# Side-chain swaps in a nanobody against a Chroococcidiopsis DUF6876 protein

Target, a DUF6876 domain-containing protein (possibly one domain of it): MNDCQTTELTRELLAQFRGTTLFYPHPSQHFLCTEGVCYLVEKSSAQWLLDAIASYQPFLRKDPYLRHCQHWQLTVDIDRSAKLMCAKGFINAAVVEKIERTDFPLSELELYLVDGILQLSTEYCCT

Starting nanobody: EVQLVESGGGLVQAGGSLRLSCVASGITESLNSAAWYRQPPGNERDWVATIYRDRTSYADSVKGRFTVSRDNAKNTLYLQMNSLEPEDTATYYCWDLTRGIWGQGTLVTVSS

Backbone model:
Amino acid sequence: MNDCQTTELTRELLAQFRGTTLFYPHPSQHFLCTEGVCYLVEKSSAQWLLDAIASYQPFLRKDPYLRHCQHWQLTVDIDRSAKLMCAKGFINAAVVEKIERTDFPLSELELYLVDGILQLSTEYCCT
Amino acid sequence: EVQLVESGGGLVQAGGSLRLSCVASGITESLNSAAWYRQPPGNERDWVATIYRDRTSYADSVKGRFTVSRDNAKNTLYLQMNSLEPEDTATYYCWDLTRGIWGQGTLVTVSS
């Protein structure tokens, strides 16, 4: 039984986004989002995720590398708790935020913030 | 520290053109990612245009009339505004997306 007006998100749907010339501002004015990120937020009700990422930007921009490229990862455990992390090198993290409960539909998501543009891993990365 | 200074604003008749400049000082690398925003009187700051590396993007309200460009040798961002309309009246701000730094703004007034 498929529920009407499903907001189901899959990795295959996200993989359609390979980058775009269209960008959309985040309300915080700390970054712009690609169409792929906007699609993600719409389908997963994940405005809270973008808001969380934005809240760290004044701090993270002080780092010369992180102001140019941030690798964000959200992992969701079976109990619906989650961890939001921004990498700092290979071993350490600049941000680790624990989330008590989320309805985010994927067990893992990666986003890249590159020179103020938040994008899906399939759209661009820091290579 | 990095500072952004906008210039080129002023009063212009509807249908006219203006070119805004945003000079970055204190920067040792290119403005890879920068944007123009505008704040109409009594309103919120709205996105106008972005340059991200070799890509540009525009708000629907300005497509075909405004062009953003960059001169890396001068660390300067430009906004060429053509076919200006009274609703383009606003303070225009330059924004360095990488560093999160705003300029002071330059006022553009378009008279009918």
């Amino acid at each position: 039984m498929n529920d009407c007006q499903t907001t189901e998100l899959t990795r295959e749907l996200l993989a359609q986004f390979r980058g775009t010339t269209l960008f959309y501002p985040h309300p915080s004015q700390h970054f712009l989002c690609t169409e792929g990120v906007c699609y993600l937020v719409e389908k997963s009700s994940a405005q809270w995720l973008l808001d969380a990422i934005a809240s760290y930007q004044p701090f993270l921009r002080k780092d010369p590398y992180l102001r140019h490229c941030q690798h964000w990862q959200l992992t969701v455990d079976i109990d619906r708790s989650a961890k939001l992390m921004c990498a700092k090198g290979f071993i350490n993290a600049a941000v680790v935020e624990k989330i008590e409960r989320t309805d985010f539909p994927l067990s893992e998501l990666e986003l890249y913030l590159v020179d103020g543009i938040l994008q899906l891993s399939t759209e661009y990365c820091c290579t | 520290e990095v500072q952004l200074v906008e210039s080129g604003g002023g009063l212009v008749q509807a249908g006219g053109s203006l070119r805004l400049s945003c000079v970055a000082s204190g920067i040792t690398e290119s403005l890879n990612s920068a944007a123009w925003y505008r704040q109409p009187p009594g309103n919120e700051r709205d996105w106008v245009a972005t340059i991200y590396r070799d890509r540009t993007s525009y708000a629907d309200s300005v497509k075909g009339r405004f062009t953003v460009s960059r001169d890396n040798a001068k660390n300067t961002l430009y906004l060429q505004m053509n076919s200006l309309e009274p609703e383009d009246t606003a303070t225009y701000y330059c924004w360095d997306l990488t560093r999160g730094i705003w300029g002071q703004g330059t006022l553009v007034t378009v008279s009918s």

The site was mostly loops. Target F23, P25 and L32 offered a hydrophobic surface to the nanobody's CDR2 and framework, while CDR3 reached target Q29, H30, R61, R67, H68 and D115. Numbering is sequential along each chain, with no antibody scheme.

All structures and binding outcomes here were computed, not measured. Each mutant was compared with the parent, meaning the best design up to that point.

## T50I, T98V and G100L

The T50I/T98V/G100L variant showed better predicted binding and became the parent. In CDR3, G100 had only grazed target R61, whereas leucine lay against target H30, Q57 and R61. V98 gave up threonine's hydrogen bond to target D115 and its contact with H68, but kept the backbone bond to R61. In CDR2, I50 kept target L32 and lost F23. The added nonpolar surface plausibly helped, though no swap was tested alone.

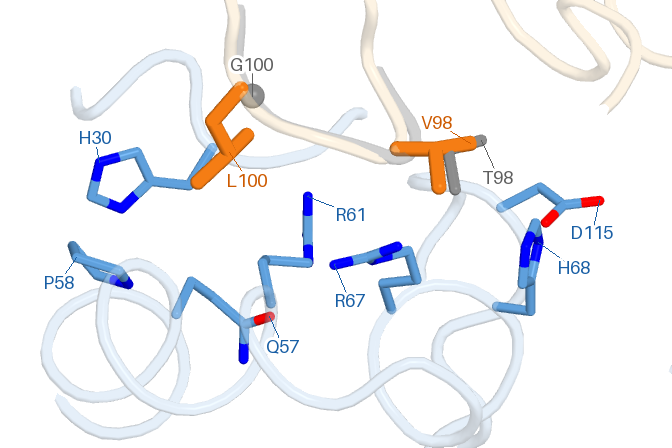
T98V and G100L near target H30, Q57, R61, R67 and D115, with old side chains gray, new ones orange and target residues blue. Only one of the repeated predictions is pictured each time, with dashes for its possible hydrogen bonds; the text goes by what most predictions agree on, which may be fewer bonds.

## R55L

Next came R55L in CDR2, which left predicted binding about the same. Arginine had hydrogen-bonded to the target's T20 backbone, while leucine only brushed T20, T21 and F23. That bond seemed to be worth little, and the parent stayed.

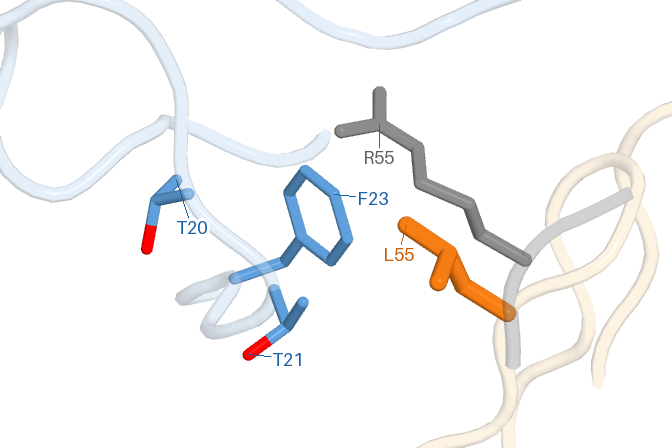
R55L beside target T20, T21 and F23.

## L97Y

The L97Y substitution in CDR3 enhanced predicted affinity and was carried forward. Leucine had touched target L32 and G116. Tyrosine kept L32 and the backbone bond to target R61, and traded G116 for Q29 and F31. Nanobody Y37 and W95 also settled against target Q29, although S33 and Y52 lost packing on D115. The broad ring probably fitted this loop more fully.

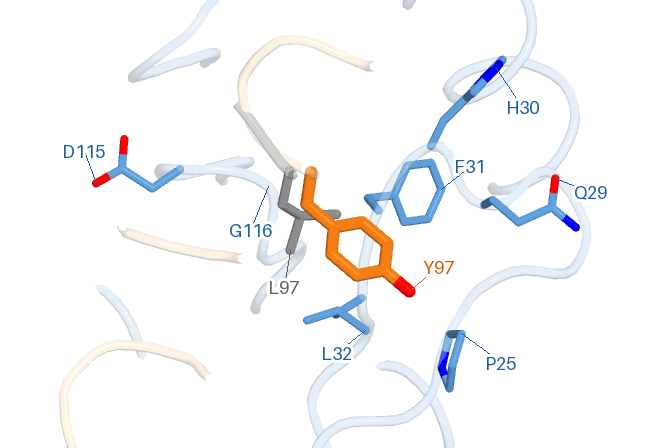
L97Y among target Q29, F31, L32 and G116.

## R55S

The R55S variant showed essentially unchanged predicted binding and was not kept. Serine lost the bond to the target's T20 backbone but sat against T21 and F23, again suggesting that arginine was dispensable.

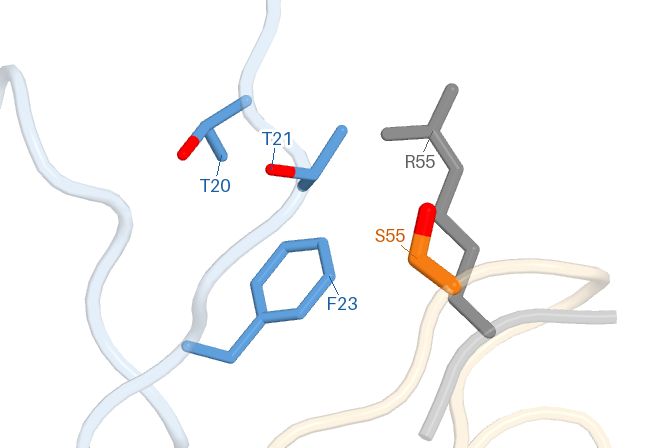
R55S near target T20, T21 and F23.

## Y52F, Y97W and V98L

Here Y52F, Y97W and V98L were combined. Predicted binding fell sharply, and no reliable pose emerged. In the parent, Y52 lay on target F23 and I117, Y97 on Q29, F31 and L32, and V98 on R67 and D115. The two larger CDR3 side chains may have crowded the site, but that is a guess.

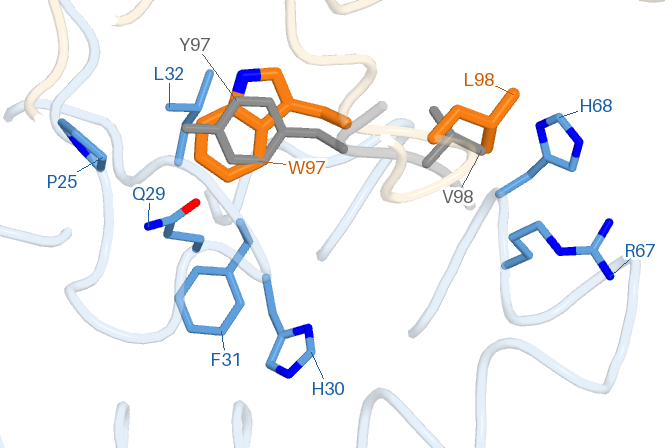
Y97W and V98L with target Q29, F31, L32 and R67.

## N32S, R55I and Y97E

The N32S, R55I and Y97E substitutions greatly reduced predicted affinity. In CDR1, S32 lost asparagine's hydrogen bond to target D115, while I55 exchanged the T20 bond for contact with target T21. E97 lost target Q29 and F31 and put a charge against nonpolar L32, and nanobody W95 came away from Q29. Either the lost ring or the lost D115 bond could have mattered.

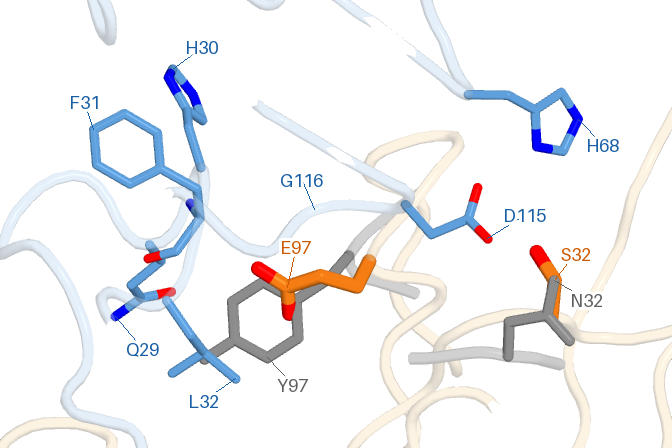
Y97E and N32S near target Q29, F31, L32 and D115.

## Y97M

The Y97M variant showed poorer predicted binding. Methionine touched target L32, G116 and I117 but left Q29 and F31, and nanobody W95 lost its bond to the Q29 backbone. Hydrophobicity alone apparently could not replace the ring.

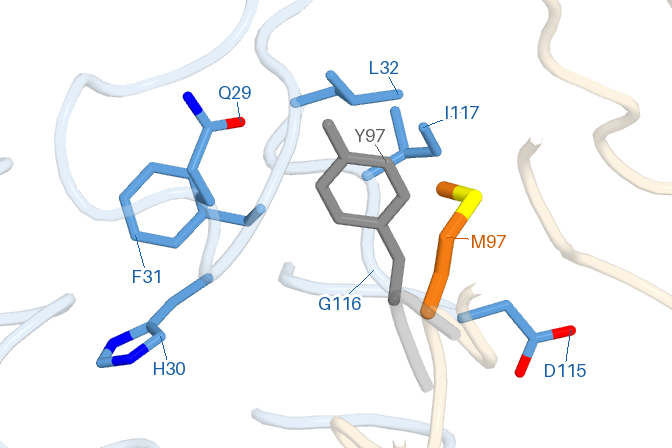
Y97M among target Q29, F31, L32, G116 and I117.

## S33T, R55S and T56V

This mutant carried S33T, R55S and T56V. Predicted binding improved greatly, making it the new parent. In CDR1, T33 kept serine's bond to the target's D115 backbone and added packing against I117, presumably through its extra methyl. S55 rested on target T21 in place of arginine's T20 and F23 contacts. V56 made no lasting contact, where threonine had grazed T21. Since R55S alone had been neutral, T33 looked the likeliest contributor, though this mutant could not establish that.

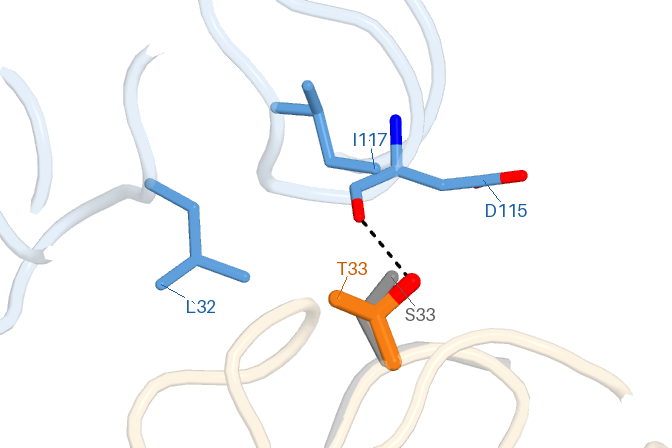
S33T beside target L32, D115 and I117.

## I50L, S55H and V98D

The I50L, S55H and V98D substitutions cut predicted affinity severely, leaving no trustworthy pose. I50 had covered target P25 and L32, and S55 had touched T21. Aspartate replaced a valine lying against target R67 and D115, so repulsion from D115 was one possible cause among the three changes.

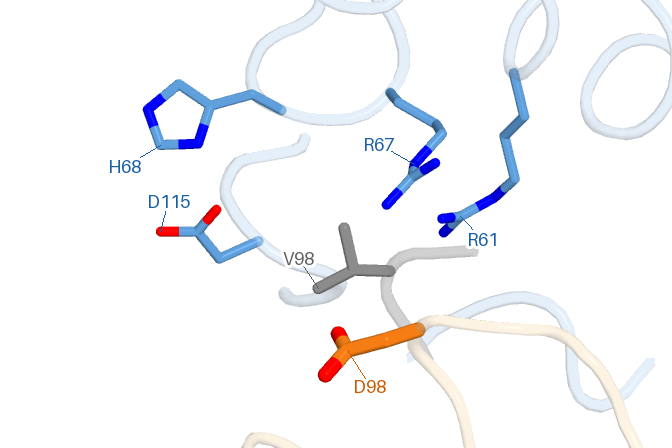
V98D near target R61, R67, H68 and D115.

## Y97D

The Y97D variant showed far poorer predicted binding and could not be placed with confidence. A short, charged side chain probably could neither cover target Q29, F31 and L32 as tyrosine had, nor repay the cost of shedding water there.

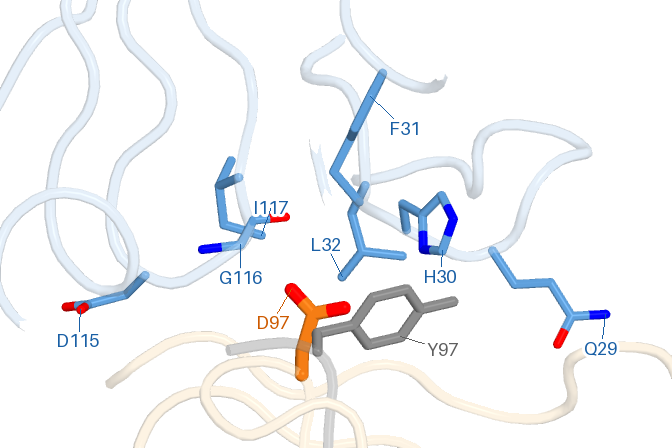
Y97D with target Q29, F31 and L32.

## E29N, T33S and Y52I

Here E29N, T33S and Y52I were examined together, and predicted binding was diminished. In CDR1, N29 lost glutamate's hydrogen bond to target H68, and S33 lost contact with target I117. I52 kept target F23 and I117 and added L32, so the visible losses were in CDR1, although the effects could not be separated.

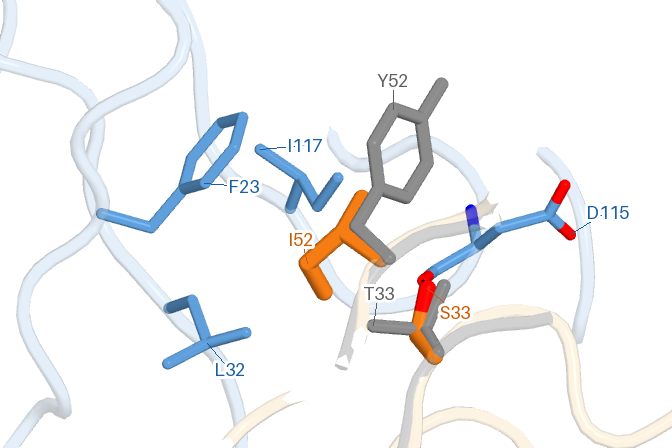
Y52I and T33S near target F23, L32, D115 and I117.

## T33I

The T33I substitution sharply reduced predicted affinity and gave no dependable pose. Threonine had both bonded to the target's D115 backbone and touched I117. Isoleucine is bulkier and has no hydroxyl, so the position probably needed something small and polar.

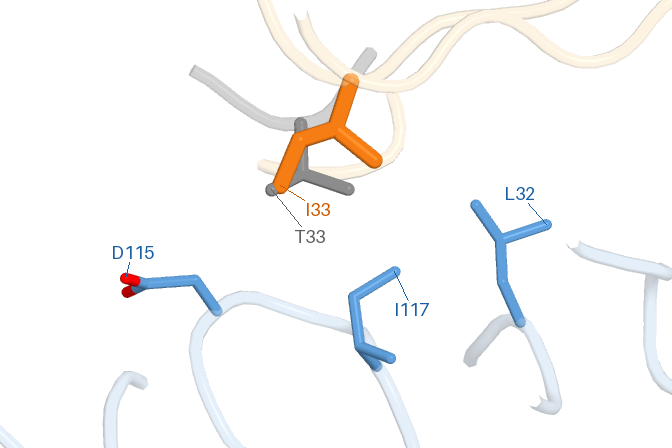
T33I beside target L32, D115 and I117.

## I50M

The I50M variant showed weaker predicted binding. Methionine reached target F23 but gave up P25 and L32. The compact, branched isoleucine seemed to suit that patch better than a long, flexible chain.

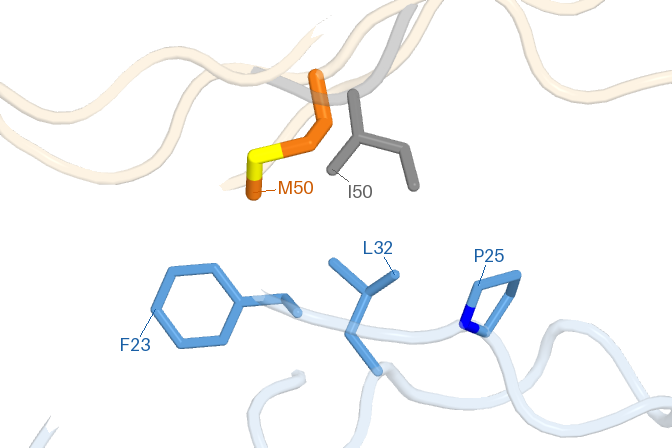
I50M with target F23, P25 and L32.

## T33S

This time T33S was examined alone, and predicted binding dropped. Serine kept the bond to the target's D115 backbone but lost I117. That isolated the value of threonine's methyl, without showing that it explained all of the earlier large gain.

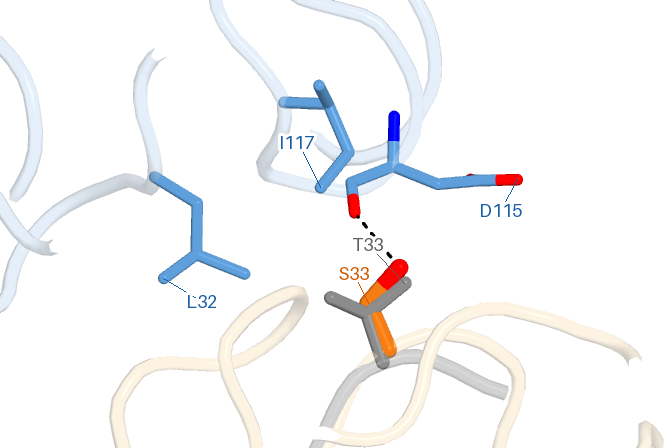
T33S near target L32, D115 and I117.

## Y97L

The Y97L substitution greatly lowered predicted affinity. Leucine kept target L32 and the backbone bond to R61 but lost Q29 and F31, and nanobody T33 slipped off target I117. The ring may therefore have helped seat CDR1 as well.

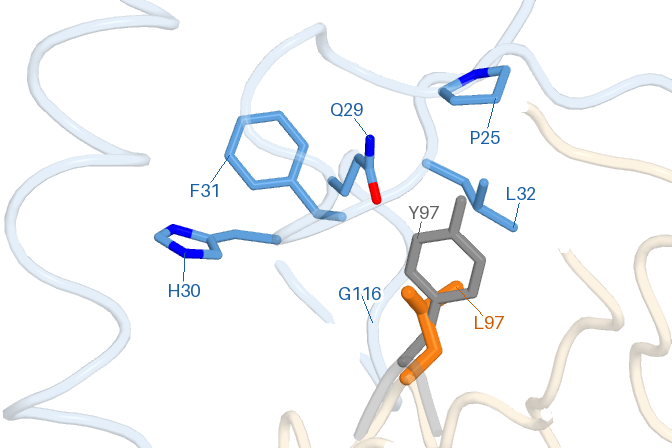
Y97L among target Q29, F31 and L32.

## T33I, I50L and Y97N

The T33I/I50L/Y97N variant showed much poorer predicted binding, with no credible pose. The swaps altered the residues facing target D115 and I117, P25 and L32, and Q29 and F31, respectively. T33I alone had been as damaging, so little could be learned about the other two.

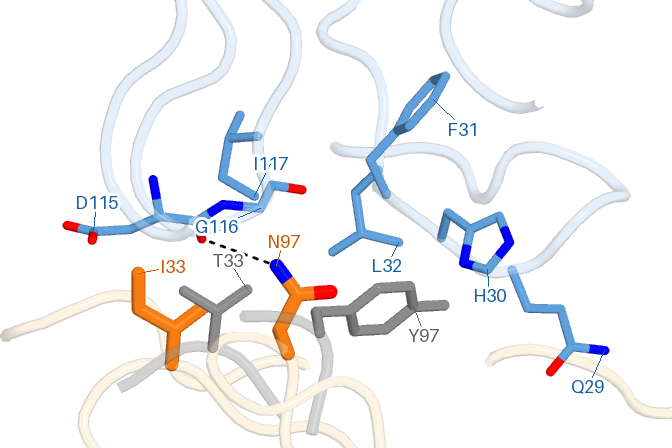
Y97N and T33I with target Q29, F31, L32, D115 and I117.

## E29K, Y97H and L100Y

Here E29K, Y97H and L100Y were tried together. Predicted binding fell steeply, and the pose was too uncertain to read. Lysine reversed the charge facing target H68, histidine offered target Q29 and F31 a smaller, more polar ring, and tyrosine added bulk near H30, Q57 and R61. Any of these could have contributed.

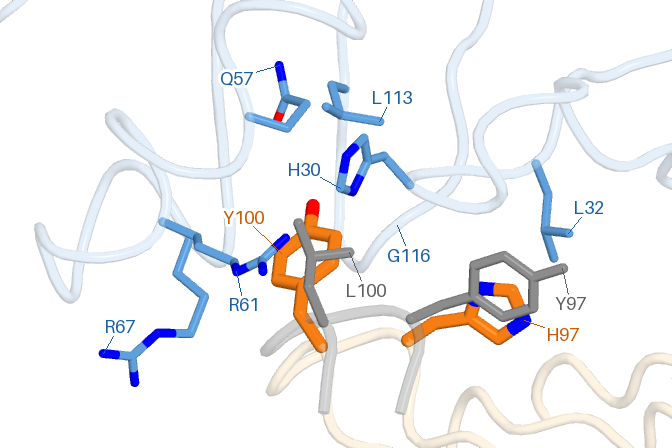
L100Y and Y97H near target H30, L32, Q57 and R61.

## Y52F, Y97Q and L100Y

The Y52F, Y97Q and L100Y substitutions strongly reduced predicted affinity. F52 kept tyrosine's contacts with target F23 and I117. Q97 bonded to the target backbone at Q29 and H30, and Y100 did so at S28 while leaving Q57. However, nanobody W95 lost its bond to target Q29, and V98 its bond to R61. The new hydrogen bonds apparently did not make up for the disturbed CDR3 fit.

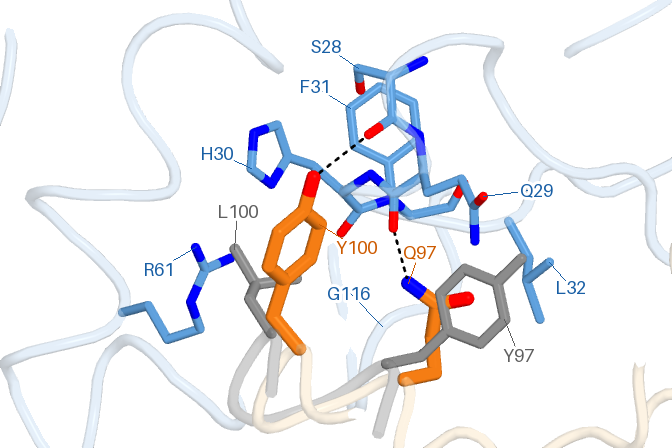
Y97Q and L100Y with target S28, Q29, H30, F31 and R61.

## What this target wants from a binder

The best design carried S33T, T50I, R55S, T56V, L97Y, T98V and G100L. It had a confidently modelled interface and was predicted to bind far better than the start.

Final nanobody: EVQLVESGGGLVQAGGSLRLSCVASGITESLNTAAWYRQPPGNERDWVAIIYRDSVSYADSVKGRFTVSRDNAKNTLYLQMNSLEPEDTATYYCWDYVRLIWGQGTLVTVSS

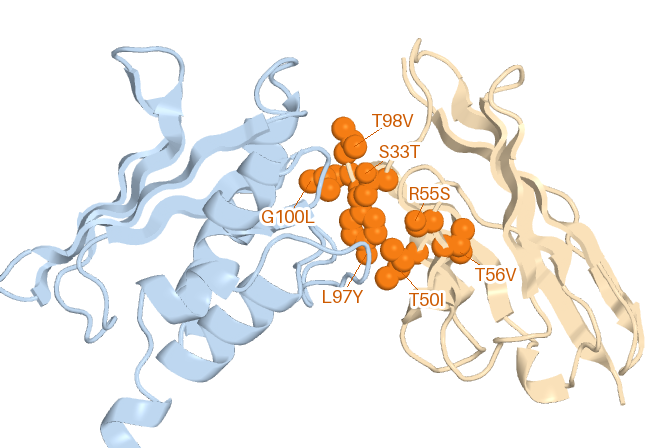
The final complex, with the target pale blue, the nanobody pale orange and side chains that differ from the start as orange spheres.

The predictions favored three nanobody residues most clearly. Position 97 did best with tyrosine spanning target Q29, F31 and L32. Position 33 did best with threonine, pairing a hydrogen bond to the target's D115 backbone with packing on I117. At 50, isoleucine over target P25 and L32 beat methionine.

Nanobody V98 against target R67 and D115, and L100 against H30, Q57 and R61, were supported only as part of a group. Nanobody Y52 on target F23 and I117, W95 on Q29, and E29 on H68 also contributed contacts, but were never changed alone. Position 55 tolerated arginine, leucine or serine.

The models argued against acidic or aliphatic replacements for Y97, against shrinking or enlarging T33, and against trading a well-seated CDR3 for extra hydrogen bonds.